Editing a minibinder against a FAS1-like dehydratase domain-containing protein

The target is a FAS1-like dehydratase domain-containing protein from Bacillaceae.

Target sequence: MKKEFTHNYESVEIERGKIKSFAKVLDLKNPIYYDKEEAMRLGYRNVVAPPTFPTAIDFSNDNDFYQMFNRLHLHPEKVLHGEQSYEYLEPICAGDTITGTVTLERIDEKRNMKFYYFKTIYRNQFNQISVISMTTLIQIP

Starting binder sequence: MSLKIKIRFIYSKKTGKVVGVSVWIEKNGSDYPDPFDLDVDDDDDDDDDNFMSEEDMKKLFKFIDERLQ

Predicted complex (target, then binder):
Amino acid sequence: MKKEFTHNYESVEIERGKIKSFAKVLDLKNPIYYDKEEAMRLGYRNVVAPPTFPTAIDFSNDNDFYQMFNRLHLHPEKVLHGEQSYEYLEPICAGDTITGTVTLERIDEKRNMKFYYFKTIYRNQFNQISVISMTTLIQIP
Amino acid sequence: MSLKIKIRFIYSKKTGKVVGVSVWIEKNGSDYPDPFDLDVDDDDDDDDDNFMSEEDMKKLFKFIDERLQ
């Protein structure tokens, strides 16, 4: 069983409609999520993704979690989502092209549990890091 | 702008299901995150995994994003 894991997401163009839909489902009111002219007046390239929008990339793609489970031979019923963190370095805006790379950084064992630490780096079309995500999965006995 | 968010999921030892979420938000370089707990209804359907429901995840995302406005 291979302990190392690196996975590159296919690049995704961030669609204005997806940002608007995400913001609308959450009933967010800030016009920068909806109105391109207002966002550009404030210095953004286009409407801005809300802070939790990267979770739509991480959590809404079932293949990513189950791909991790399959490659690590984990059973979903024995896996807990421990922690999730995000560090925001550049805004994500409509029209951006985002590429993500997931790396298994570390496996810790304690109390008959395995802690898998994944790091995801999201980069924009300018090769700037937009978001760094850390995901902790816990395999229980 | 400097923004960090950490989310920790809290599980019942009795049911094995998520029953709460702790959220820490660090904005503009503050070294004192303000953790706050968001109680999550564990409306378990017949799902075989231990992850939060889509509905509860939306409540969590709304809570976080509204606070950052």

Every structure and effect reported here is a computed prediction, not a measurement.

1. Would the binder be expected to bind better or worse after Lys6His+Asn50Gln+Ile64His? In the template, the best design so far, strand residue Lys6 touches the target's Ser85, helix residue Ile64 meets its Thr52, and loop residue Asn50 has no lasting contact. Prediction: Much worse, apparently, so the starting design remains the template. No reliable binding pose emerges. Polar histidine may suit Ile64's packing role poorly, but the edits cannot be separated.

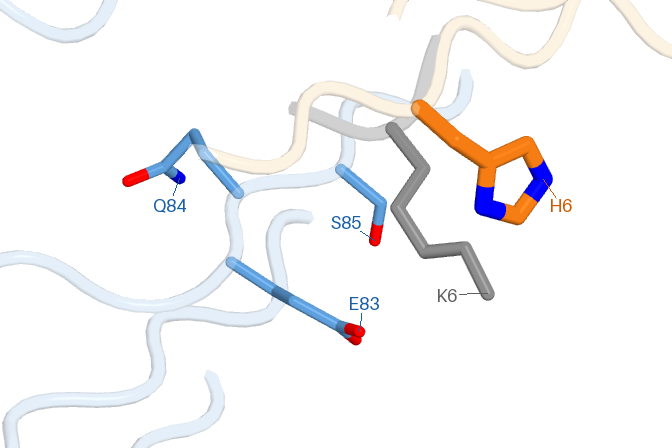
Lys6His near the target's Glu83, Gln84 and Ser85, with the old side chain gray, the new one orange and target residues blue. Only one of the repeated predictions is pictured each time, with dashes for its possible hydrogen bonds; a bond that most other predictions lack is treated as absent in the text.

2. Is binding impaired by Tyr11Lys+Glu66Val+Gln69Ile? Strand residue Tyr11 lies against the target's Leu80 and hydrogen-bonds to its His81 backbone. Glu66 grazes target Asp27 and Leu28, while terminal Gln69 meets target Asn30 and Tyr33. Prediction: Yes, severely impaired, with no dependable pose. Lysine cannot reproduce tyrosine's flat ring, which may matter.

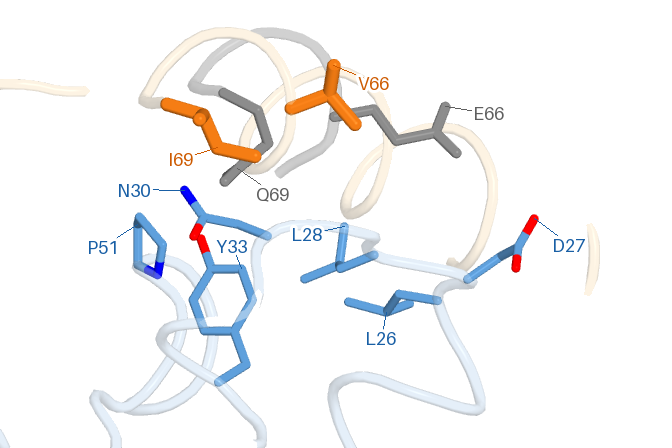
Gln69Ile and Glu66Val near target Asp27, Leu28, Asn30 and Tyr33.

3. Is Tyr11Gln+Asp48Tyr+Asn50Tyr enhancing, neutral or detrimental for predicted affinity? Tyr11 holds the target's Leu80 and His81, while loop residues Asp48 and Asn50 make no regular contact. Prediction: Strongly detrimental. The binder's placement becomes uncertain. Tyr11 is the only established contact edited, making its loss the likeliest cause.

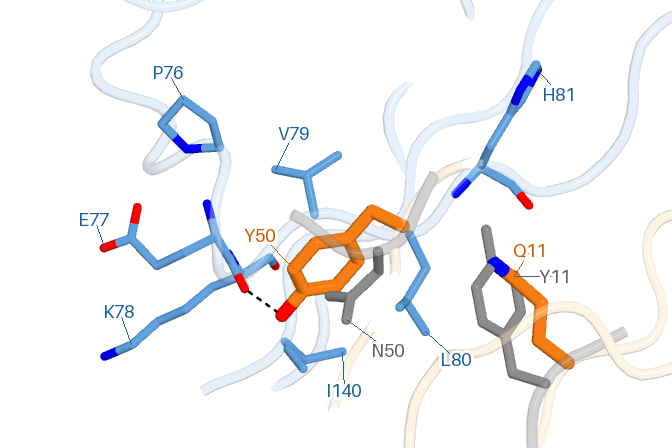
Asn50Tyr and Tyr11Gln near target Val79, Leu80 and His81.

4. Is Phe9His+Asp49Ser+Lys62Leu bad news for binding? Phe9 rests on the target's His81 and pairs with its Gly82 backbone. Helix residue Lys62 touches and hydrogen-bonds to target Leu26 and forms a salt bridge with target Asp27; Asp49 has no steady partner. Prediction: Yes, binding suffers. His9 keeps Phe9's contacts and adds a hydrogen bond to Gly82, but Leu62 only skims Asp27 and Leu28. The binder's Asp65 also loses its bond to the target's Thr52 backbone, suggesting a loosened helix.

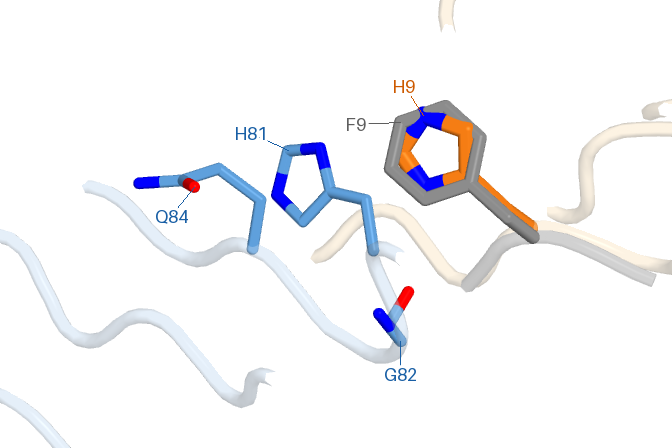
Phe9His beside target His81, Gly82 and Gln84.

5. Is Asp48Ser+Asp49Glu+Gln69Phe predicted to bind more tightly than the template? Neither aspartate regularly touches the target, while Gln69 meets its Asn30 and Tyr33. Prediction: No, less tightly. The loop residues stay unengaged, and Phe69 lies against target Ile32, Tyr33 and Pro51. That looks like reasonable hydrophobic packing, so the contacts leave the decline unexplained.

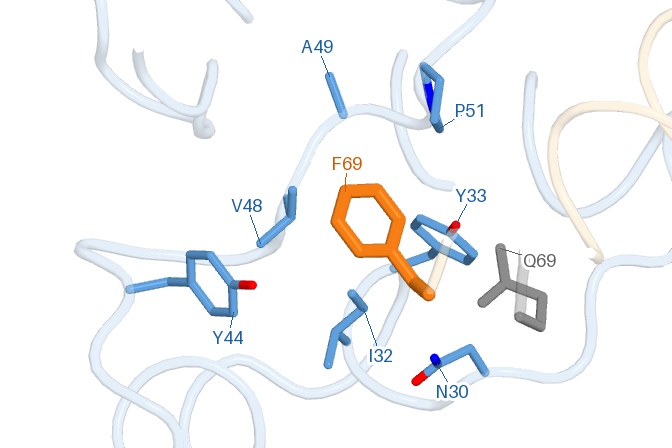
Gln69Phe near target Asn30, Ile32, Tyr33 and Pro51.

6. Does Phe9Leu+Tyr11Thr+Asp65Thr reduce binding? Phe9 and Tyr11 cover the target's Leu80 to Gly82. Helix residue Asp65 touches target Leu28, Pro51 and Thr52, hydrogen-bonding to both the backbone and side chain of Thr52. Prediction: Yes, it reduces it sharply, and no convincing complex forms. Removing two rings and a hydrogen-bonding carboxylate probably weakens strand and helix together.

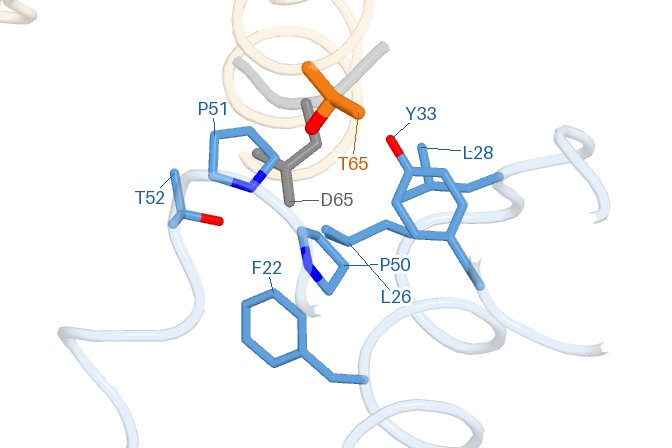
Asp65Thr near target Leu28, Pro51 and Thr52.

7. Would modelled binding be better or worse after Ile7Ala+Glu66Leu+Leu68Gln? Ile7 pairs backbone to backbone with the target's Gln84. On the helix, Glu66 brushes target Asp27 and Leu28, and Leu68 leans on target Pro51. Prediction: Far worse, without a trustworthy pose. Alanine can still make backbone bonds, but it favors strands less than isoleucine, and glutamine offers proline less hydrophobic surface than leucine. Either could contribute.

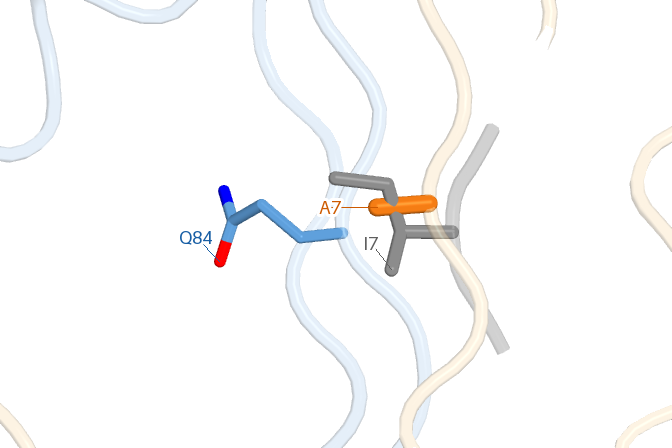
Ile7Ala beside target Gln84.

8. Is binding impaired by Lys6Arg+Tyr11Thr+Asn50Leu? Lys6 touches the target's Ser85, Tyr11 engages its Leu80 and His81, and Asn50 has no consistent partner. Prediction: Yes, greatly impaired, leaving the pose unresolved. Arginine preserves the charge at position 6, so suspicion falls more on the short threonine replacing Tyr11.

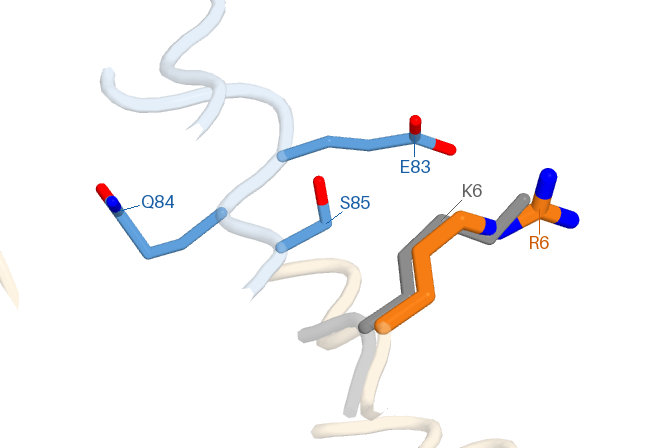
Lys6Arg near target Glu83, Gln84 and Ser85.

9. Is Leu3Thr+Phe9Ala+Phe61Tyr enhancing, neutral or detrimental? Leu3 pairs with and rests on the target's Tyr88, as Phe9 pairs with its Gly82 and rests on His81. Helix residue Phe61 contacts target Leu26, Thr52 and Thr55. Prediction: Detrimental. Thr3 retains both Tyr88 interactions and Ala9 keeps its backbone pairing, but Ala9 no longer reaches His81 and Tyr61 loses Thr55. Reduced packing, or a hydroxyl in a largely nonpolar patch, could be responsible.

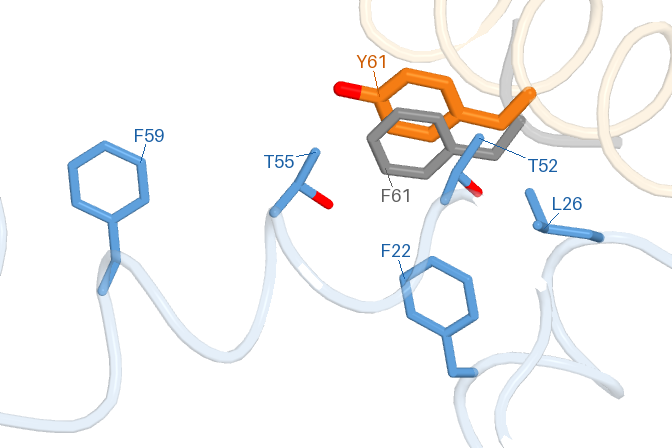
Phe61Tyr among target Phe22, Leu26, Thr52 and Thr55.

10. Is Lys4Tyr+Asp48Tyr+Asp65Trp bad news for binding? Strand residue Lys4 lies against the target's Glu87, Asp48 has no stable contact, and Asp65 hydrogen-bonds to target Thr52 beside Leu28 and Pro51. Prediction: Yes, binding suffers badly, and no clear pose survives. Bulky tryptophan cannot accept hydrogen bonds as aspartate does and may crowd this spot.

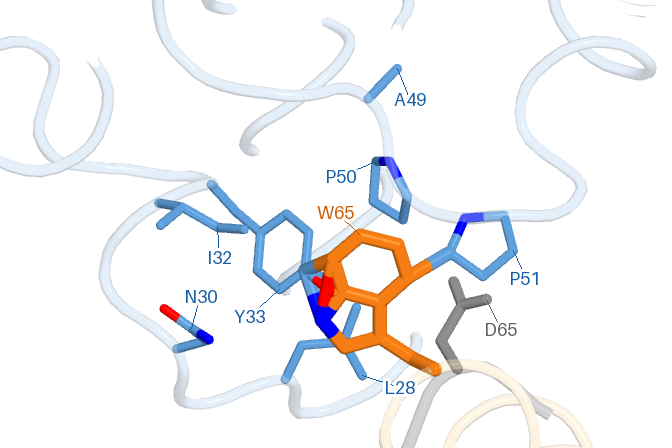
Asp65Trp near target Leu28, Tyr33 and Pro51.

11. Is Phe51Met+Met57Glu+Phe61Val expected to bind more tightly than the template? Loop residue Phe51 grazes the target's Val79, helix residue Met57 has no regular contact, and Phe61 meets target Leu26, Thr52 and Thr55. Prediction: No, less tightly. Met51 is unengaged, Glu57 just brushes Leu26, and Val61 touches Leu26 and Leu28 but neither threonine. The binder's Lys58 loses target Val25 and its Ile64 trades Thr52 for Pro51. The helix seems to shift, perhaps partly because Glu57 brings charge near a nonpolar surface.

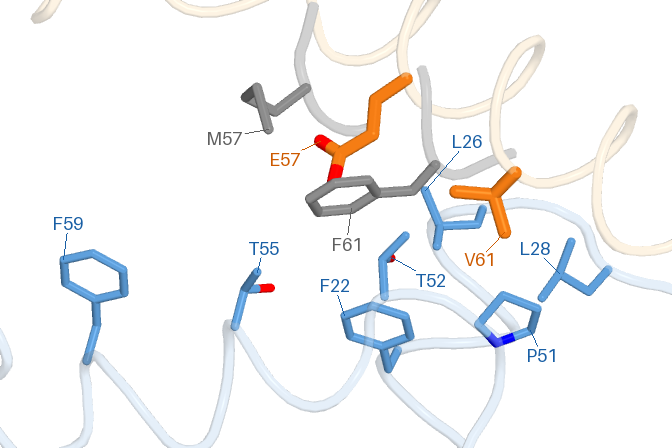
Phe61Val and Met57Glu near target Leu26, Leu28, Thr52 and Thr55.

12. Does Lys4Leu+Phe61Val+Leu68Ile reduce binding? Lys4 touches the target's Glu87, Phe61 its Leu26, Thr52 and Thr55, and Leu68 its Pro51. Prediction: No, binding holds at about the same level, and the template is unchanged. Leu4 and Ile68 keep their partners, while Val61 reaches target Leu26, Leu28 and Thr52. Position 61 apparently needs no ring, which suggests that the other edits contribute to the previous mutant's decline.

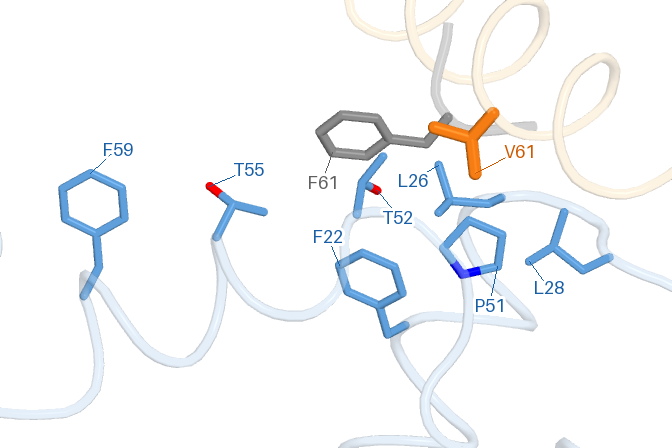
Phe61Val among target Leu26, Leu28, Thr52 and Thr55.

13. Would computed binding be better or worse after Ile5Lys+Tyr11Phe+Phe61Lys? Ile5 pairs with the target's Tyr86 backbone and rests on its Tyr88. Tyr11 engages target Leu80 and His81, and Phe61 meets target Leu26, Thr52 and Thr55. Prediction: Much worse, with no credible pose. Two hydrophobic contacts become charged, which is probably costly and obscures any effect of losing Tyr11's hydroxyl.

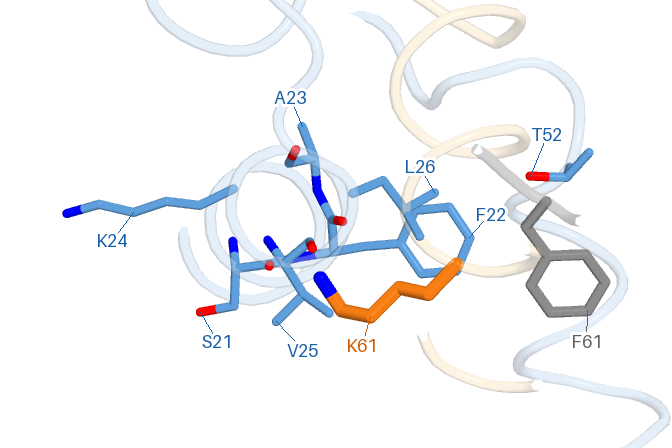
Phe61Lys, laid onto the template's pose, near target Phe22, Leu26 and Thr52.

14. Is binding impaired by Leu3Val+Tyr11Glu+Asp48Asn? Leu3 sits on the target's Tyr88 and pairs with its backbone, Tyr11 holds target Leu80 and His81, and Asp48 lacks a steady partner. Prediction: Yes, heavily impaired, and the binder finds no settled position. The other edits are conservative, so swapping Tyr11's ring for a negative charge is the leading suspect.

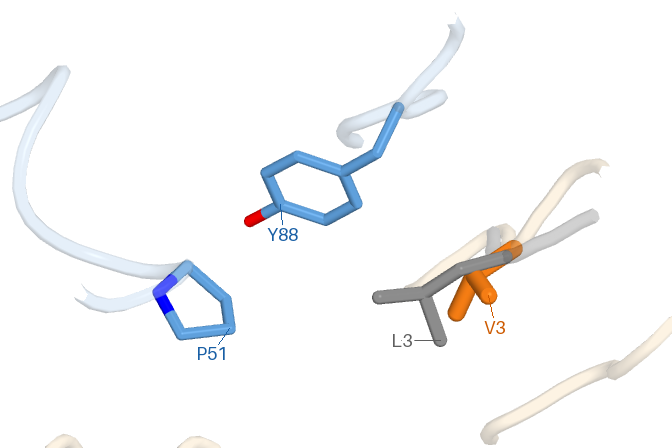
Leu3Val near target Pro51 and Tyr88.

15. Is Arg8Leu+Tyr11Gly+Gln69Arg enhancing, neutral or detrimental? Strand residue Arg8 forms a salt bridge with the target's Glu83, Tyr11 engages its Leu80 and His81, and Gln69 touches its Asn30 and Tyr33. Prediction: Strongly detrimental. Leu8 only skims target Gly82 and Glu83, Gly11 makes no lasting contact, and Arg69 keeps just Asn30. The binder's Lys6 takes over the Glu83 salt bridge, apparently without making up for these losses.

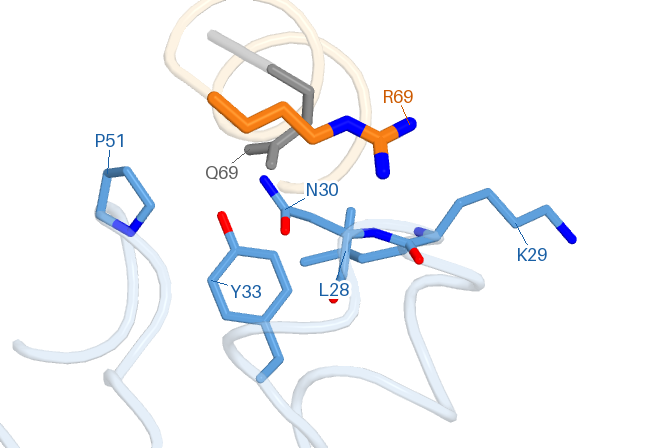
Gln69Arg near target Leu28, Asn30 and Tyr33.

16. Is Met1Ser+Phe61Leu+Glu66Asp bad news for binding? Met1 grazes the target's Tyr88, Phe61 meets its Leu26, Thr52 and Thr55, and Glu66 brushes its Asp27 and Leu28. Prediction: No, good news: binding rises, and this mutant becomes the template. Leu61 contacts target Phe22, Leu26 and Thr52, while Ser1 is unengaged and Asp66 only skims Leu28. The gain comes despite Lys62 losing its salt bridge to target Asp27. Leucine may fit this hydrophobic patch more comfortably than a ring, though no mutant tests it alone.

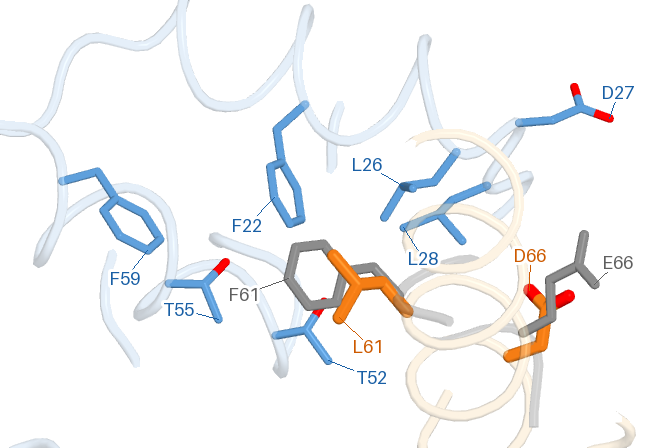
Phe61Leu and Glu66Asp near target Phe22, Leu26, Leu28 and Thr52.

17. Is Leu3Met+Gly16Tyr+Asp66Leu predicted to bind more tightly than the new template? Leu3 pairs with and rests on the target's Tyr88, loop residue Gly16 has no regular contact, and Asp66 grazes target Leu28. Prediction: Yes, more tightly, and these edits are carried forward. Met3 preserves both Tyr88 interactions, Tyr16 reaches target Ile140, and Leu66 settles against Leu28. Lys62 regains its salt bridge with target Asp27. Added hydrophobic contact at the edges plausibly helps, and Leu66's presence here suggests it is not the main problem in mutant 7.

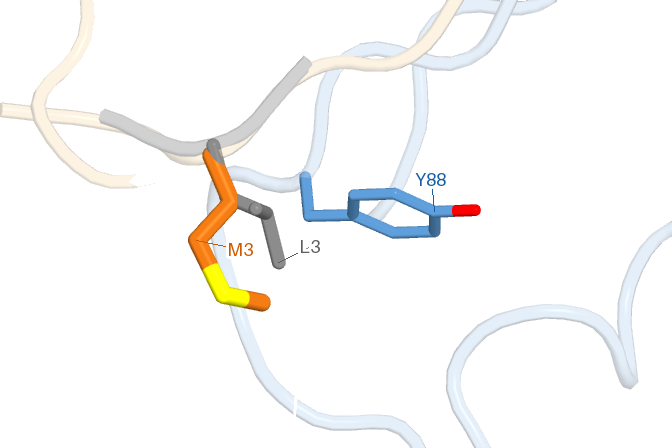
Leu3Met beside target Tyr88.

Mutant 17 is the best design overall, with predicted binding far better than the start's. It carries Met1Ser+Leu3Met+Gly16Tyr+Phe61Leu+Glu66Leu.

Final binder sequence: SSMKIKIRFIYSKKTYKVVGVSVWIEKNGSDYPDPFDLDVDDDDDDDDDNFMSEEDMKKLLKFIDLRLQ

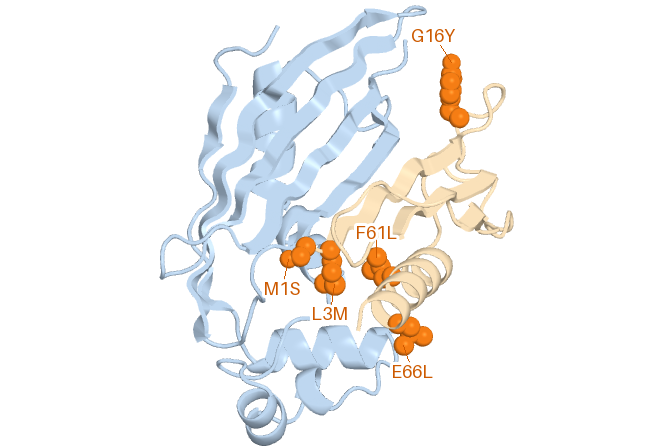
The final complex, with the target pale blue, the binder pale orange and side chains that differ from the start as orange spheres.

What does this target want from a binder? The predictions favor a strand whose positions 3, 5, 7 and 9 pair with the backbones of target Tyr88, Tyr86, Gln84 and Gly82. They favor hydrophobic side chains at 3, 5 and 7, a positive Arg8 facing target Glu83, and the rings of Phe9 and Tyr11 against target His81 and Leu80. Every mutant replacing Tyr11 is predicted to bind far worse, though each also carries other edits.

On the helix, they favor leucine at 61 against target Leu26 and Thr52, Lys62 beside target Asp27, and a small hydrogen-bond acceptor, Asp65, at Thr52. Nonpolar residues at 64, 66 and 68 cover target Thr52, Leu28 and Pro51, while loop residue Tyr16 extends the interface to target Ile140. Because edits always come in groups, these preferences are inferences. The predictions argue against losing the strand's rings, replacing Asp65, or putting charged or polar groups where hydrophobic side chains meet the target.